# Substitutions in a minibinder against acylphosphatase

The target was acylphosphatase from a Chloroflexota bacterium.

Target sequence: MKIVSILINGKVQGVGFRAFVLGCANSRGLIGWVKNLRDGRVNIVAGGSEHDLDVFLAAVKSGPPGSKVNHIIVDEVQYDERLNNGLQNFVVVGR

Starting binder sequence: SEEEEELVKLLPEEDREQYRKMRAAFDKFMSAFLEAMRQSENGEADPITPEDEEKMLQQPAQFREQIRAFVKEKVEKAKAQ

Predicted complex (target, then binder):
Amino acid sequence: MKIVSILINGKVQGVGFRAFVLGCANSRGLIGWVKNLRDGRVNIVAGGSEHDLDVFLAAVKSGPPGSKVNHIIVDEVQYDERLNNGLQNFVVVGR
Amino acid sequence: SEEEEELVKLLPEEDREQYRKMRAAFDKFMSAFLEAMRQSENGEADPITPEDEEKMLQQPAQFREQIRAFVKEKVEKAKAQ
């Protein structure tokens, strides 16, 4: 299990990016949130299995139609799967 | 807490290592939450509504409860031995 903090540069605001992220996170049962930053970046915090986060990250790198992901910074921490018991919320901030 | 950390010192190394991993996960989520609140307060991100804040806080709160339950379980087990 991992928690990741992701900063994304590119054409990622005003293109349905946060809704796309929500769909990807929900399909994998991830916890966390996504928000727009005033400087044009998107920040994601996500928690789940290493496999589910790998699939999620690959999807985020591709993005929705009309987006362009130029650069991603990922910072991560390992955690015990017992901590993830019963958590199923992913939050879109500002929606 | 400081009391919790003193209790953990009394546990076998396996349990101390597990505690450190659980604490690191909690610290990561809490740090990310506090940064998100700071960014919103400073106008660096969209405002966080009270409803969103409550949902965001549920995640570290559940981690904290799992950590408390883990320490309680392991301390009681150690006393029984």

All structures and binding outcomes were computed predictions, and none was measured in the laboratory.

Trial 1. Q58N+Q59M changed two helix 3 residues: Q58 had hydrogen-bonded to target N89, while Q59 had bonded to the backbone of target G32 and N89 and rested against G32 and W33. Predicted binding after the changes was weaker. No reliable complex emerged, and lost hydrogen bonds were only a possible cause.

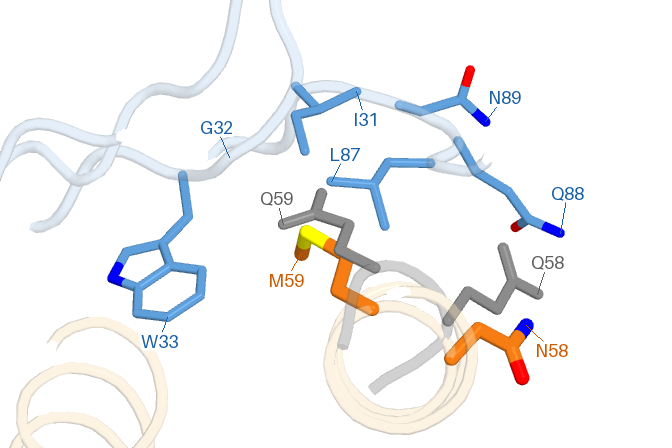
Q58N and Q59M near target G32, W33 and N89, with old side chains in gray, new ones in orange and target residues in blue. Only one of the repeated predictions is pictured each time, with dashes for its possible hydrogen bonds; the text goes by what most predictions agree on, which may be fewer bonds.

Trial 2. Q58F+I67F replaced the starting binder's Q58, the partner of target N89, and I67, which had grazed target L83. Adding these changes was expected to weaken binding. The binder could not be placed with confidence. Phenylalanine cannot reproduce glutamine's side-chain hydrogen bond, which may have contributed.

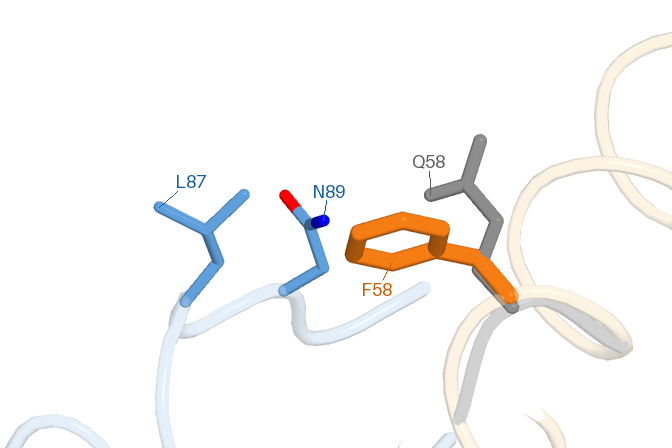
Q58F beside target L87 and N89.

Trial 3. Q18Y+Q59M altered Q18 in helix 2, which had touched and hydrogen-bonded to target D80, and Q59, which had bonded to the target backbone at G32 and N89. The predicted binding outlook was positive, and the variant became the incumbent. Y18 lay against target D80 and R82 and bonded to the L83 backbone, while M59 covered target I31, G32 and W33. Broader packing may have outweighed the lost polar contacts, including binder D46's salt bridge to target R18. Since Q59M also appeared in trial 1, the accompanying change evidently mattered.

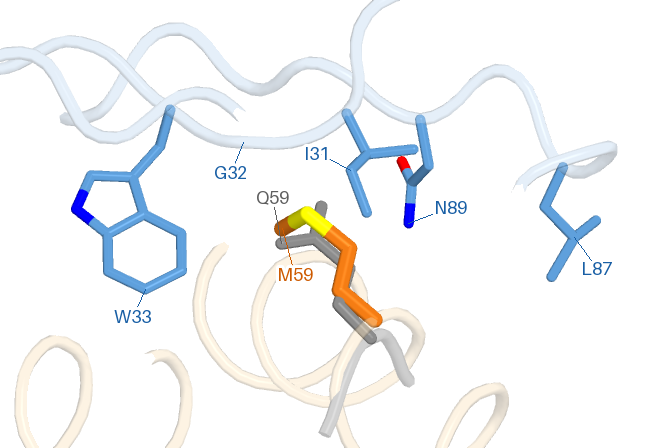
Q59M beside target I31, G32 and W33.

Trial 4. A36V+K55E changed A36 in helix 2, which had contacted target K35, and K55 in helix 3, which had leaned on target V91 and bonded through its backbone to target N89. The variant was predicted to bind far less tightly than the incumbent. It gave no dependable structure, so neither valine's branching nor the charge reversal could be singled out.

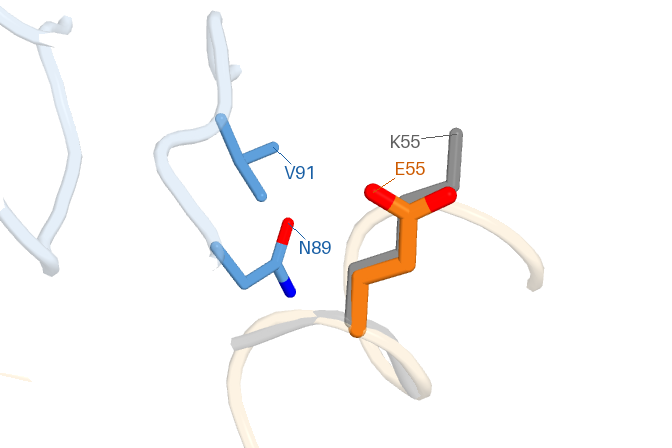
K55E near target N89 and V91.

Trial 5. A25E+Q58E replaced A25, which had sat in helix 2 against target Y79, and Q58, which had bonded to target N89. Computed binding afterward was much weaker. The binding geometry was uncertain, but a charged glutamate may have fitted poorly where a methyl group had met the aromatic ring.

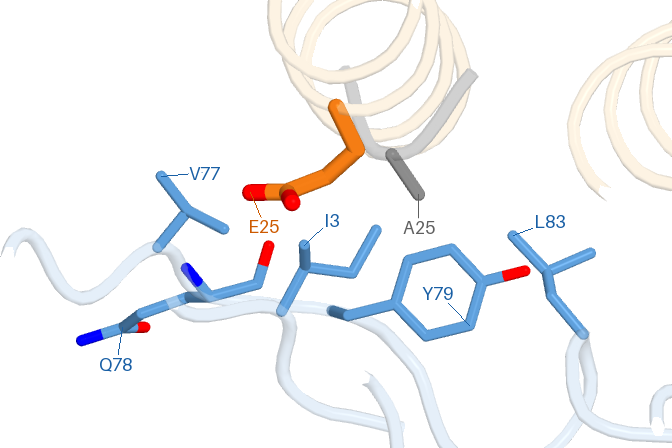
A25E near target I3, V77 and Y79.

Trial 6. Y18W+F29V changed Y18, which had contacted target D80, R82 and L83, and F29, which had reached from helix 2 to target I3, I31, W33 and V45. The pair was expected to make binding much weaker. No trustworthy arrangement was found. Valine was plausibly too short to cover this hydrophobic patch on the target's strands, although W18 may have shared responsibility.

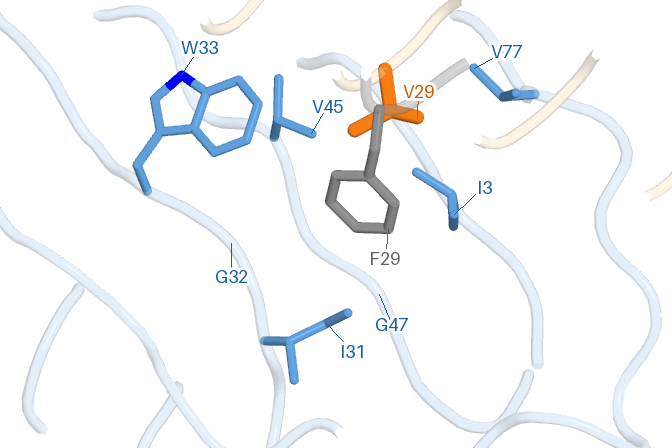
F29V among target I3, I31, W33 and V45.

Trial 7. F29R+Q66K replaced F29 on that same patch and Q66 in helix 3, which had touched target L83 and bonded to the N84 backbone. The modelled outlook was strongly negative. The complex was unresolved, but the cost of burying arginine's charge among nonpolar side chains offered a likely explanation.

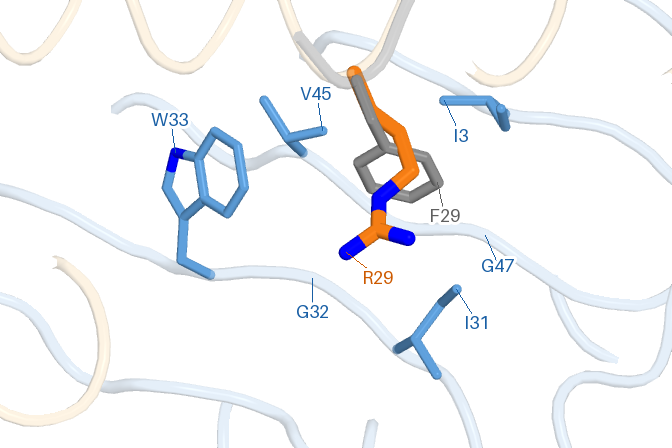
F29R, overlaid on the earlier design's pose, with target I3, I31, W33 and V45.

Trial 8. F33D+D46L changed F33 in helix 2, which had rested on target W33, and loop residue D46, which had only brushed target R18 and N36. The variant was predicted to bind much less tightly than the incumbent. Its contacts could not be assigned. Replacing an aromatic neighbor of target W33 with a charge may have been the greater disturbance.

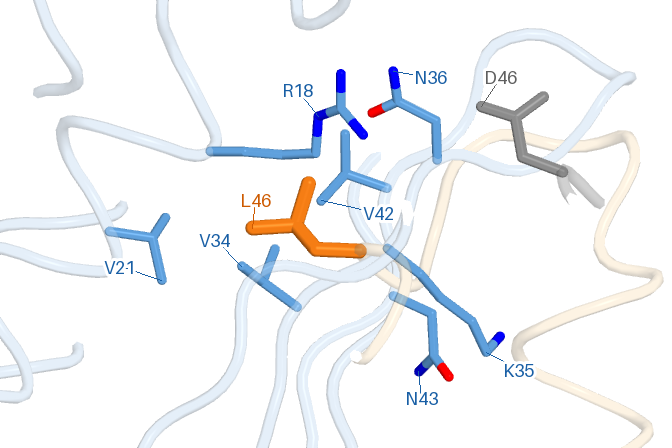
D46L, overlaid on the earlier design's pose, near target R18, K35 and N36.

Trial 9. K28Y+M59I altered K28 in helix 2, which had contacted target I3 and V77 and formed a salt bridge with D75, and M59, which had covered target I31, G32 and W33. Predicted binding was stronger, and both changes were carried forward. Y28 retained target I3 and V77, added S5 and hydrogen-bonded to D75. I59 kept methionine's contacts and added target N89. Tyrosine probably suited its mixed site by offering both a ring and a hydroxyl, though neither change was tested alone.

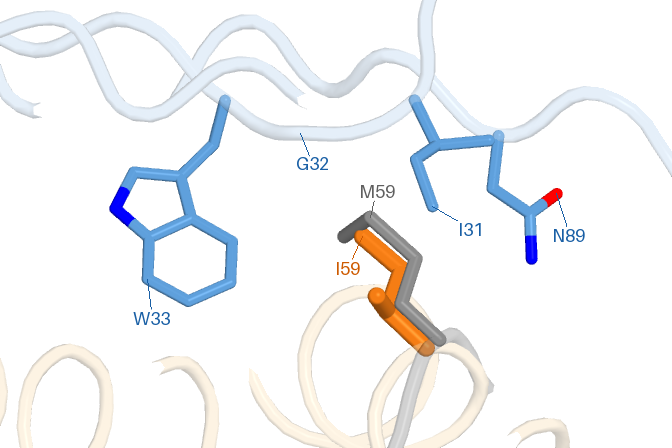
M59I beside target I31, G32, W33 and N89.

Trial 10. Y18D+E44P replaced Y18, which had lain against target D80 and R82, and loop residue E44, which had shared a backbone hydrogen bond with target R38. These changes were expected to weaken binding greatly. D18 formed a salt bridge with target R82 but sat near the like charge of D80. P44 made no steady contact, and binder Q39 lost its bond to target K35, although binder N42 gained one to target R38. Charge repulsion and proline's constrained backbone, which lacks an amide hydrogen, were both plausible causes.

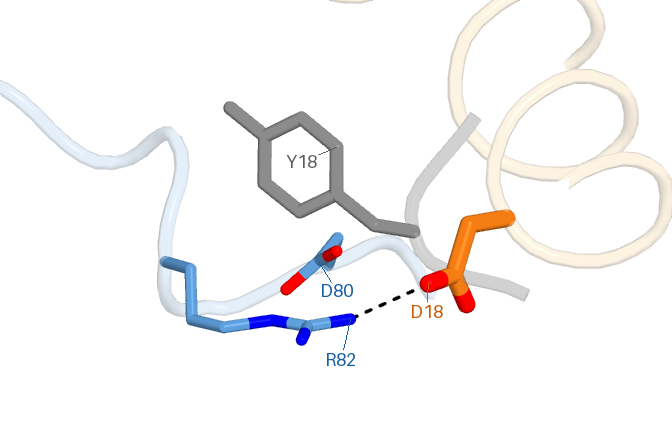
Y18D with target D80 and R82.

Trial 11. A36Y+Q58E changed A36, which had touched target K35, and Q58, which had bonded to target N89. The predicted outlook was strongly negative. Both new residues preserved those interactions, while binder A32 lost target V45 and binder F63 shifted from target L83 to L87. The contacts did not clearly explain so large a decline.

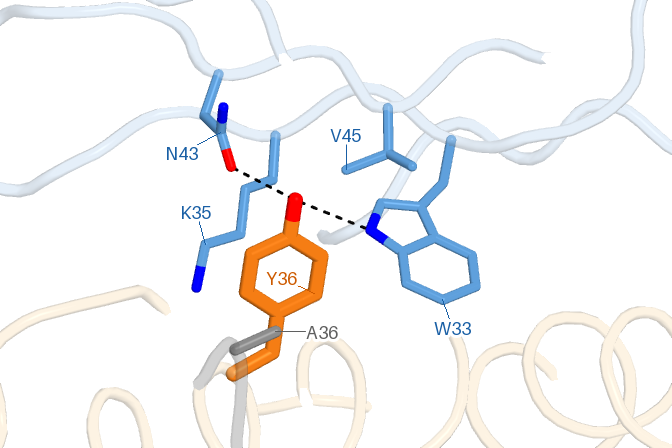
A36Y near target W33, K35, N43 and V45.

Trial 12. F33I+D52W replaced F33, the neighbor of target W33, and D52 in helix 3, which had bonded to the backbone of target G94. The variant was expected to bind far less tightly than the incumbent. No reliable placement was obtained. Loss of either the aromatic contact or the hydrogen bond could have contributed.

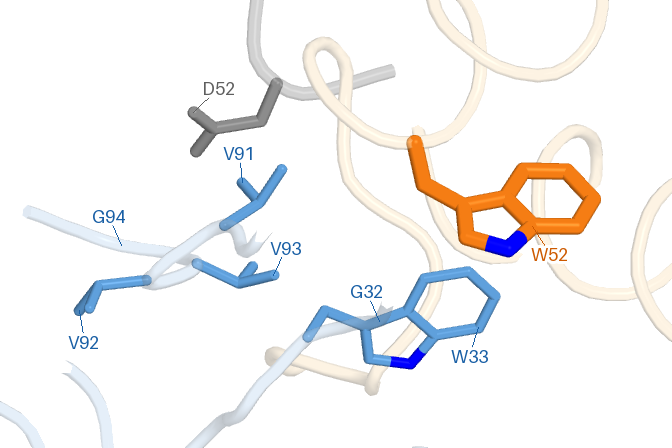
D52W, overlaid on the earlier design's pose, near target V91, V93 and G94.

Trial 13. A32Q+E44L changed A32 in helix 2, which had contacted target W33 and V45, and E44, whose backbone had paired with that of target R38. Modelled binding afterward was stronger, and this variant became the incumbent. Q32 kept both contacts and added a hydrogen bond to target S5, while L44 preserved the backbone pairing. Glutamine's reach to a polar group beside the hydrophobic patch was a plausible benefit, but its effect was not separated from leucine's.

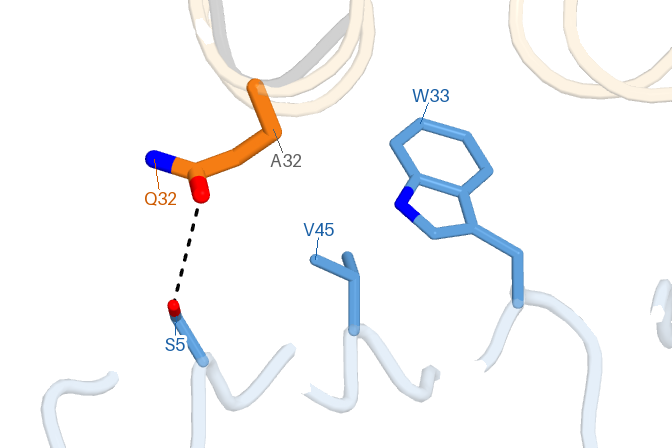
A32Q with target S5, W33 and V45.

Trial 14. Y28P+I59F replaced Y28, which had engaged target I3, S5, D75 and V77, and I59, which had rested on target G32 and W33. Adding the pair was predicted to make binding much weaker. The binder had no well-defined position. Proline may have distorted helix 2, and phenylalanine may have been too bulky at position 59.

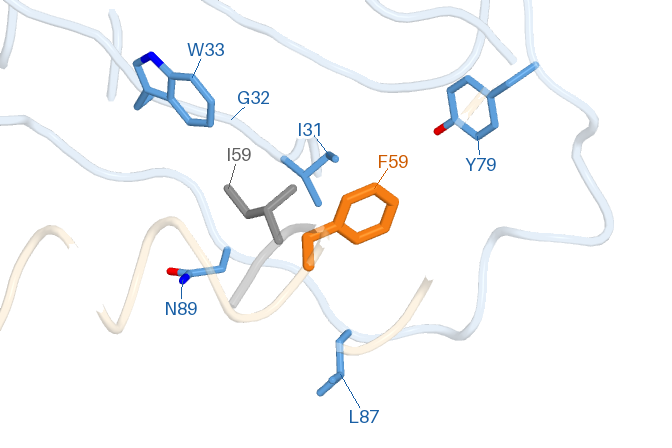
I59F near target I31, G32 and W33.

Trial 15. D46E+Q66N lengthened D46, by then in a salt bridge with target R38, and shortened Q66, which had touched target L83 and bonded to the N84 backbone. The computed outlook was negative. E46 paired with target R18 instead, N66 moved its hydrogen bond to the target L83 backbone, and binder K21 lost contact with target Y79 and D80. Side-chain length therefore seemed to matter even with the chemistry conserved.

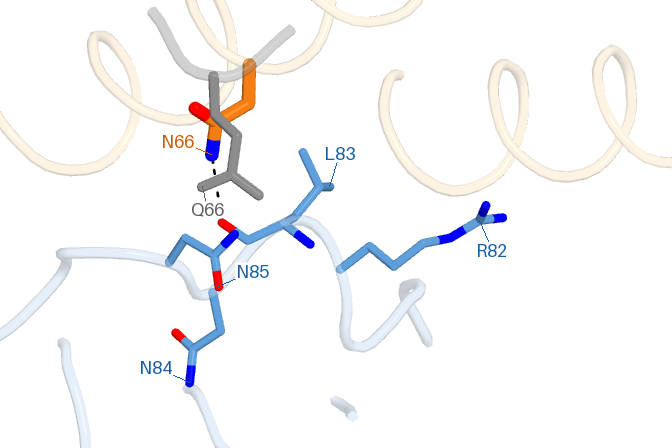
Q66N beside target L83 and N84.

Trial 16. Y28F+I59L changed Y28, which had hydrogen-bonded to target D75 beside I3, S5 and V77, and I59, which had contacted target G32 and W33. The variant was predicted to bind less tightly than the incumbent. F28 kept the packing without the hydrogen bond, and L59 added target I31. Binder F63 lost that same residue, and binder D52 lost its bond to target G94. The missing hydroxyl was a reasonable, though unisolated, explanation.

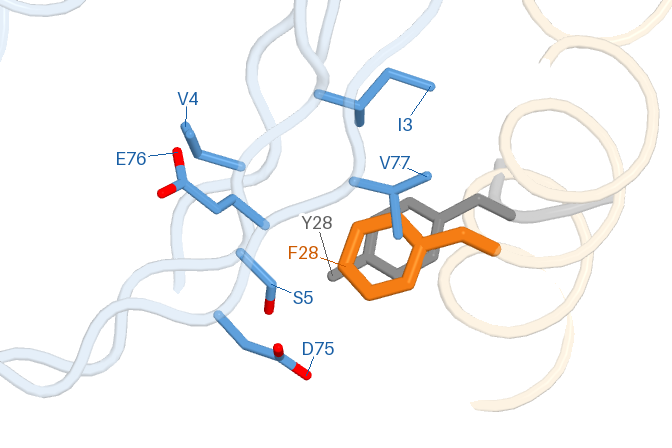
Y28F with target I3, S5, D75 and V77.

Trial 17. Y28L+Q32V replaced two residues that had combined packing with hydrogen bonds, Y28 to target D75 and Q32 to target S5. Predicted binding after the changes was much weaker. L28 still touched target I3 and V77, and V32 still touched target W33 and V45, but both hydrogen bonds disappeared. Smaller nonpolar side chains apparently could not satisfy this partly polar surface.

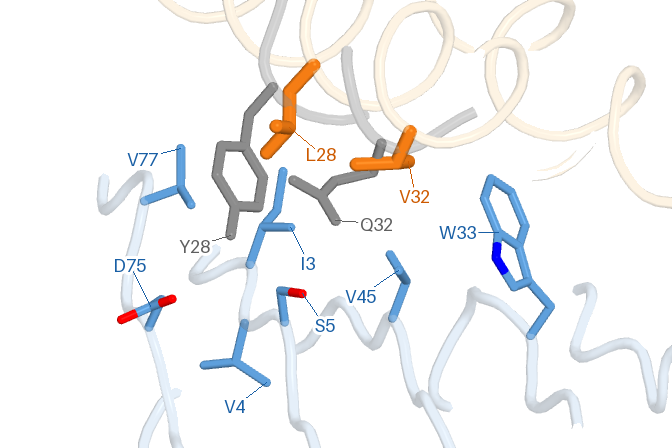
Y28L and Q32V facing target I3, S5, W33, V45, D75 and V77.

Trial 18. Q32F+I59V altered Q32, which had engaged target S5, W33 and V45, and I59, which had lain on target G32 and W33. The changes were expected to weaken binding. F32 also reached target V77 but made no hydrogen bond to S5, while V59 added target I31 and N89. Elsewhere, binder K21 and A25 lost target Y79. The extra packing seemingly did not offset these losses.

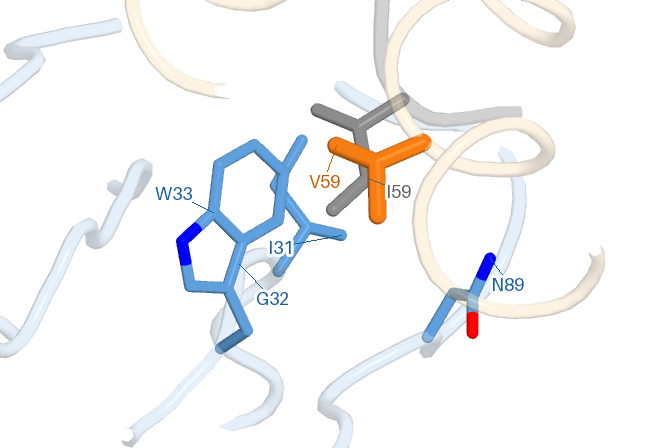
I59V beside target I31, G32, W33 and N89.

Trial 19. Q32I+F63L replaced Q32, the hydrogen-bond partner of target S5, and F63 in helix 3, which had spanned target I31, Y79 and L83. The predicted outlook was strongly negative. I32 retained only target W33 and V45, L63 retained only target L83, and binder Y28 lost its bond to target D75. Reduced hydrophobic coverage and the lost hydrogen bonds probably both contributed.

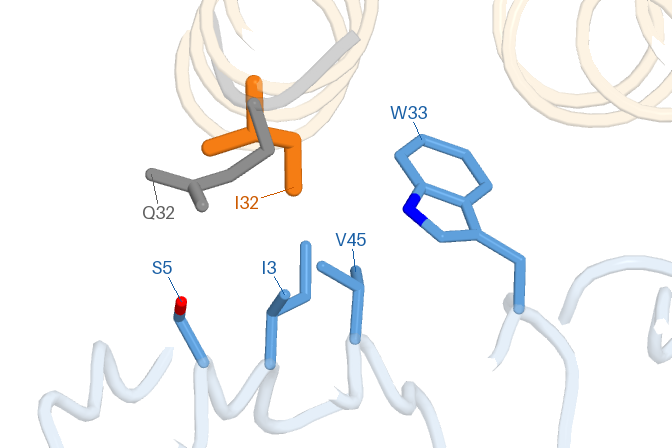
Q32I near target S5, W33 and V45.

The best design came from trial 13 and carried Q18Y+K28Y+A32Q+E44L+Q59I. Its interface was modelled with confidence, and its predicted binding was far better than that of the starting design.

Final binder sequence: SEEEEELVKLLPEEDREYYRKMRAAFDYFMSQFLEAMRQSENGLADPITPEDEEKMLQIPAQFREQIRAFVKEKVEKAKAQ

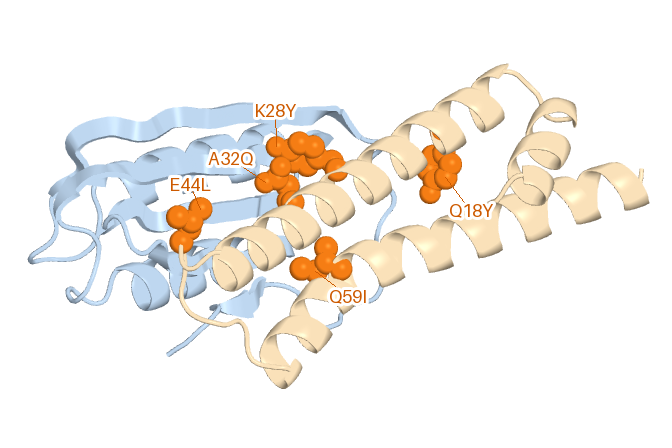
The whole final complex, with the target in pale blue, the binder in pale orange and side chains that differ from the start as orange spheres.

The predictions favored a binder that covered the target's hydrophobic strand surface while satisfying nearby polar groups, although paired changes left each positional preference an inference. Aromatic binder residues F29, F33 and F63 formed the center, over target I3, I31, W33, V45, Y79 and L83, with the medium-sized nonpolar I59 against target G32 and W33. Beside them, the favored side chains both packed and hydrogen-bonded: tyrosine at 28 for target D75, and glutamine at 32 for target S5. At the edges, the predictions favored tyrosine at 18 against target D80 and R82, alanine at 25 and 36, glutamine at 58 and 66, and a backbone at 44 able to pair with target R38. They disfavored variants with charges at binder positions 25, 29 or 33, proline at 28 or 44, smaller replacements for the central phenylalanines, or purely nonpolar substitutes for Y28 and Q32.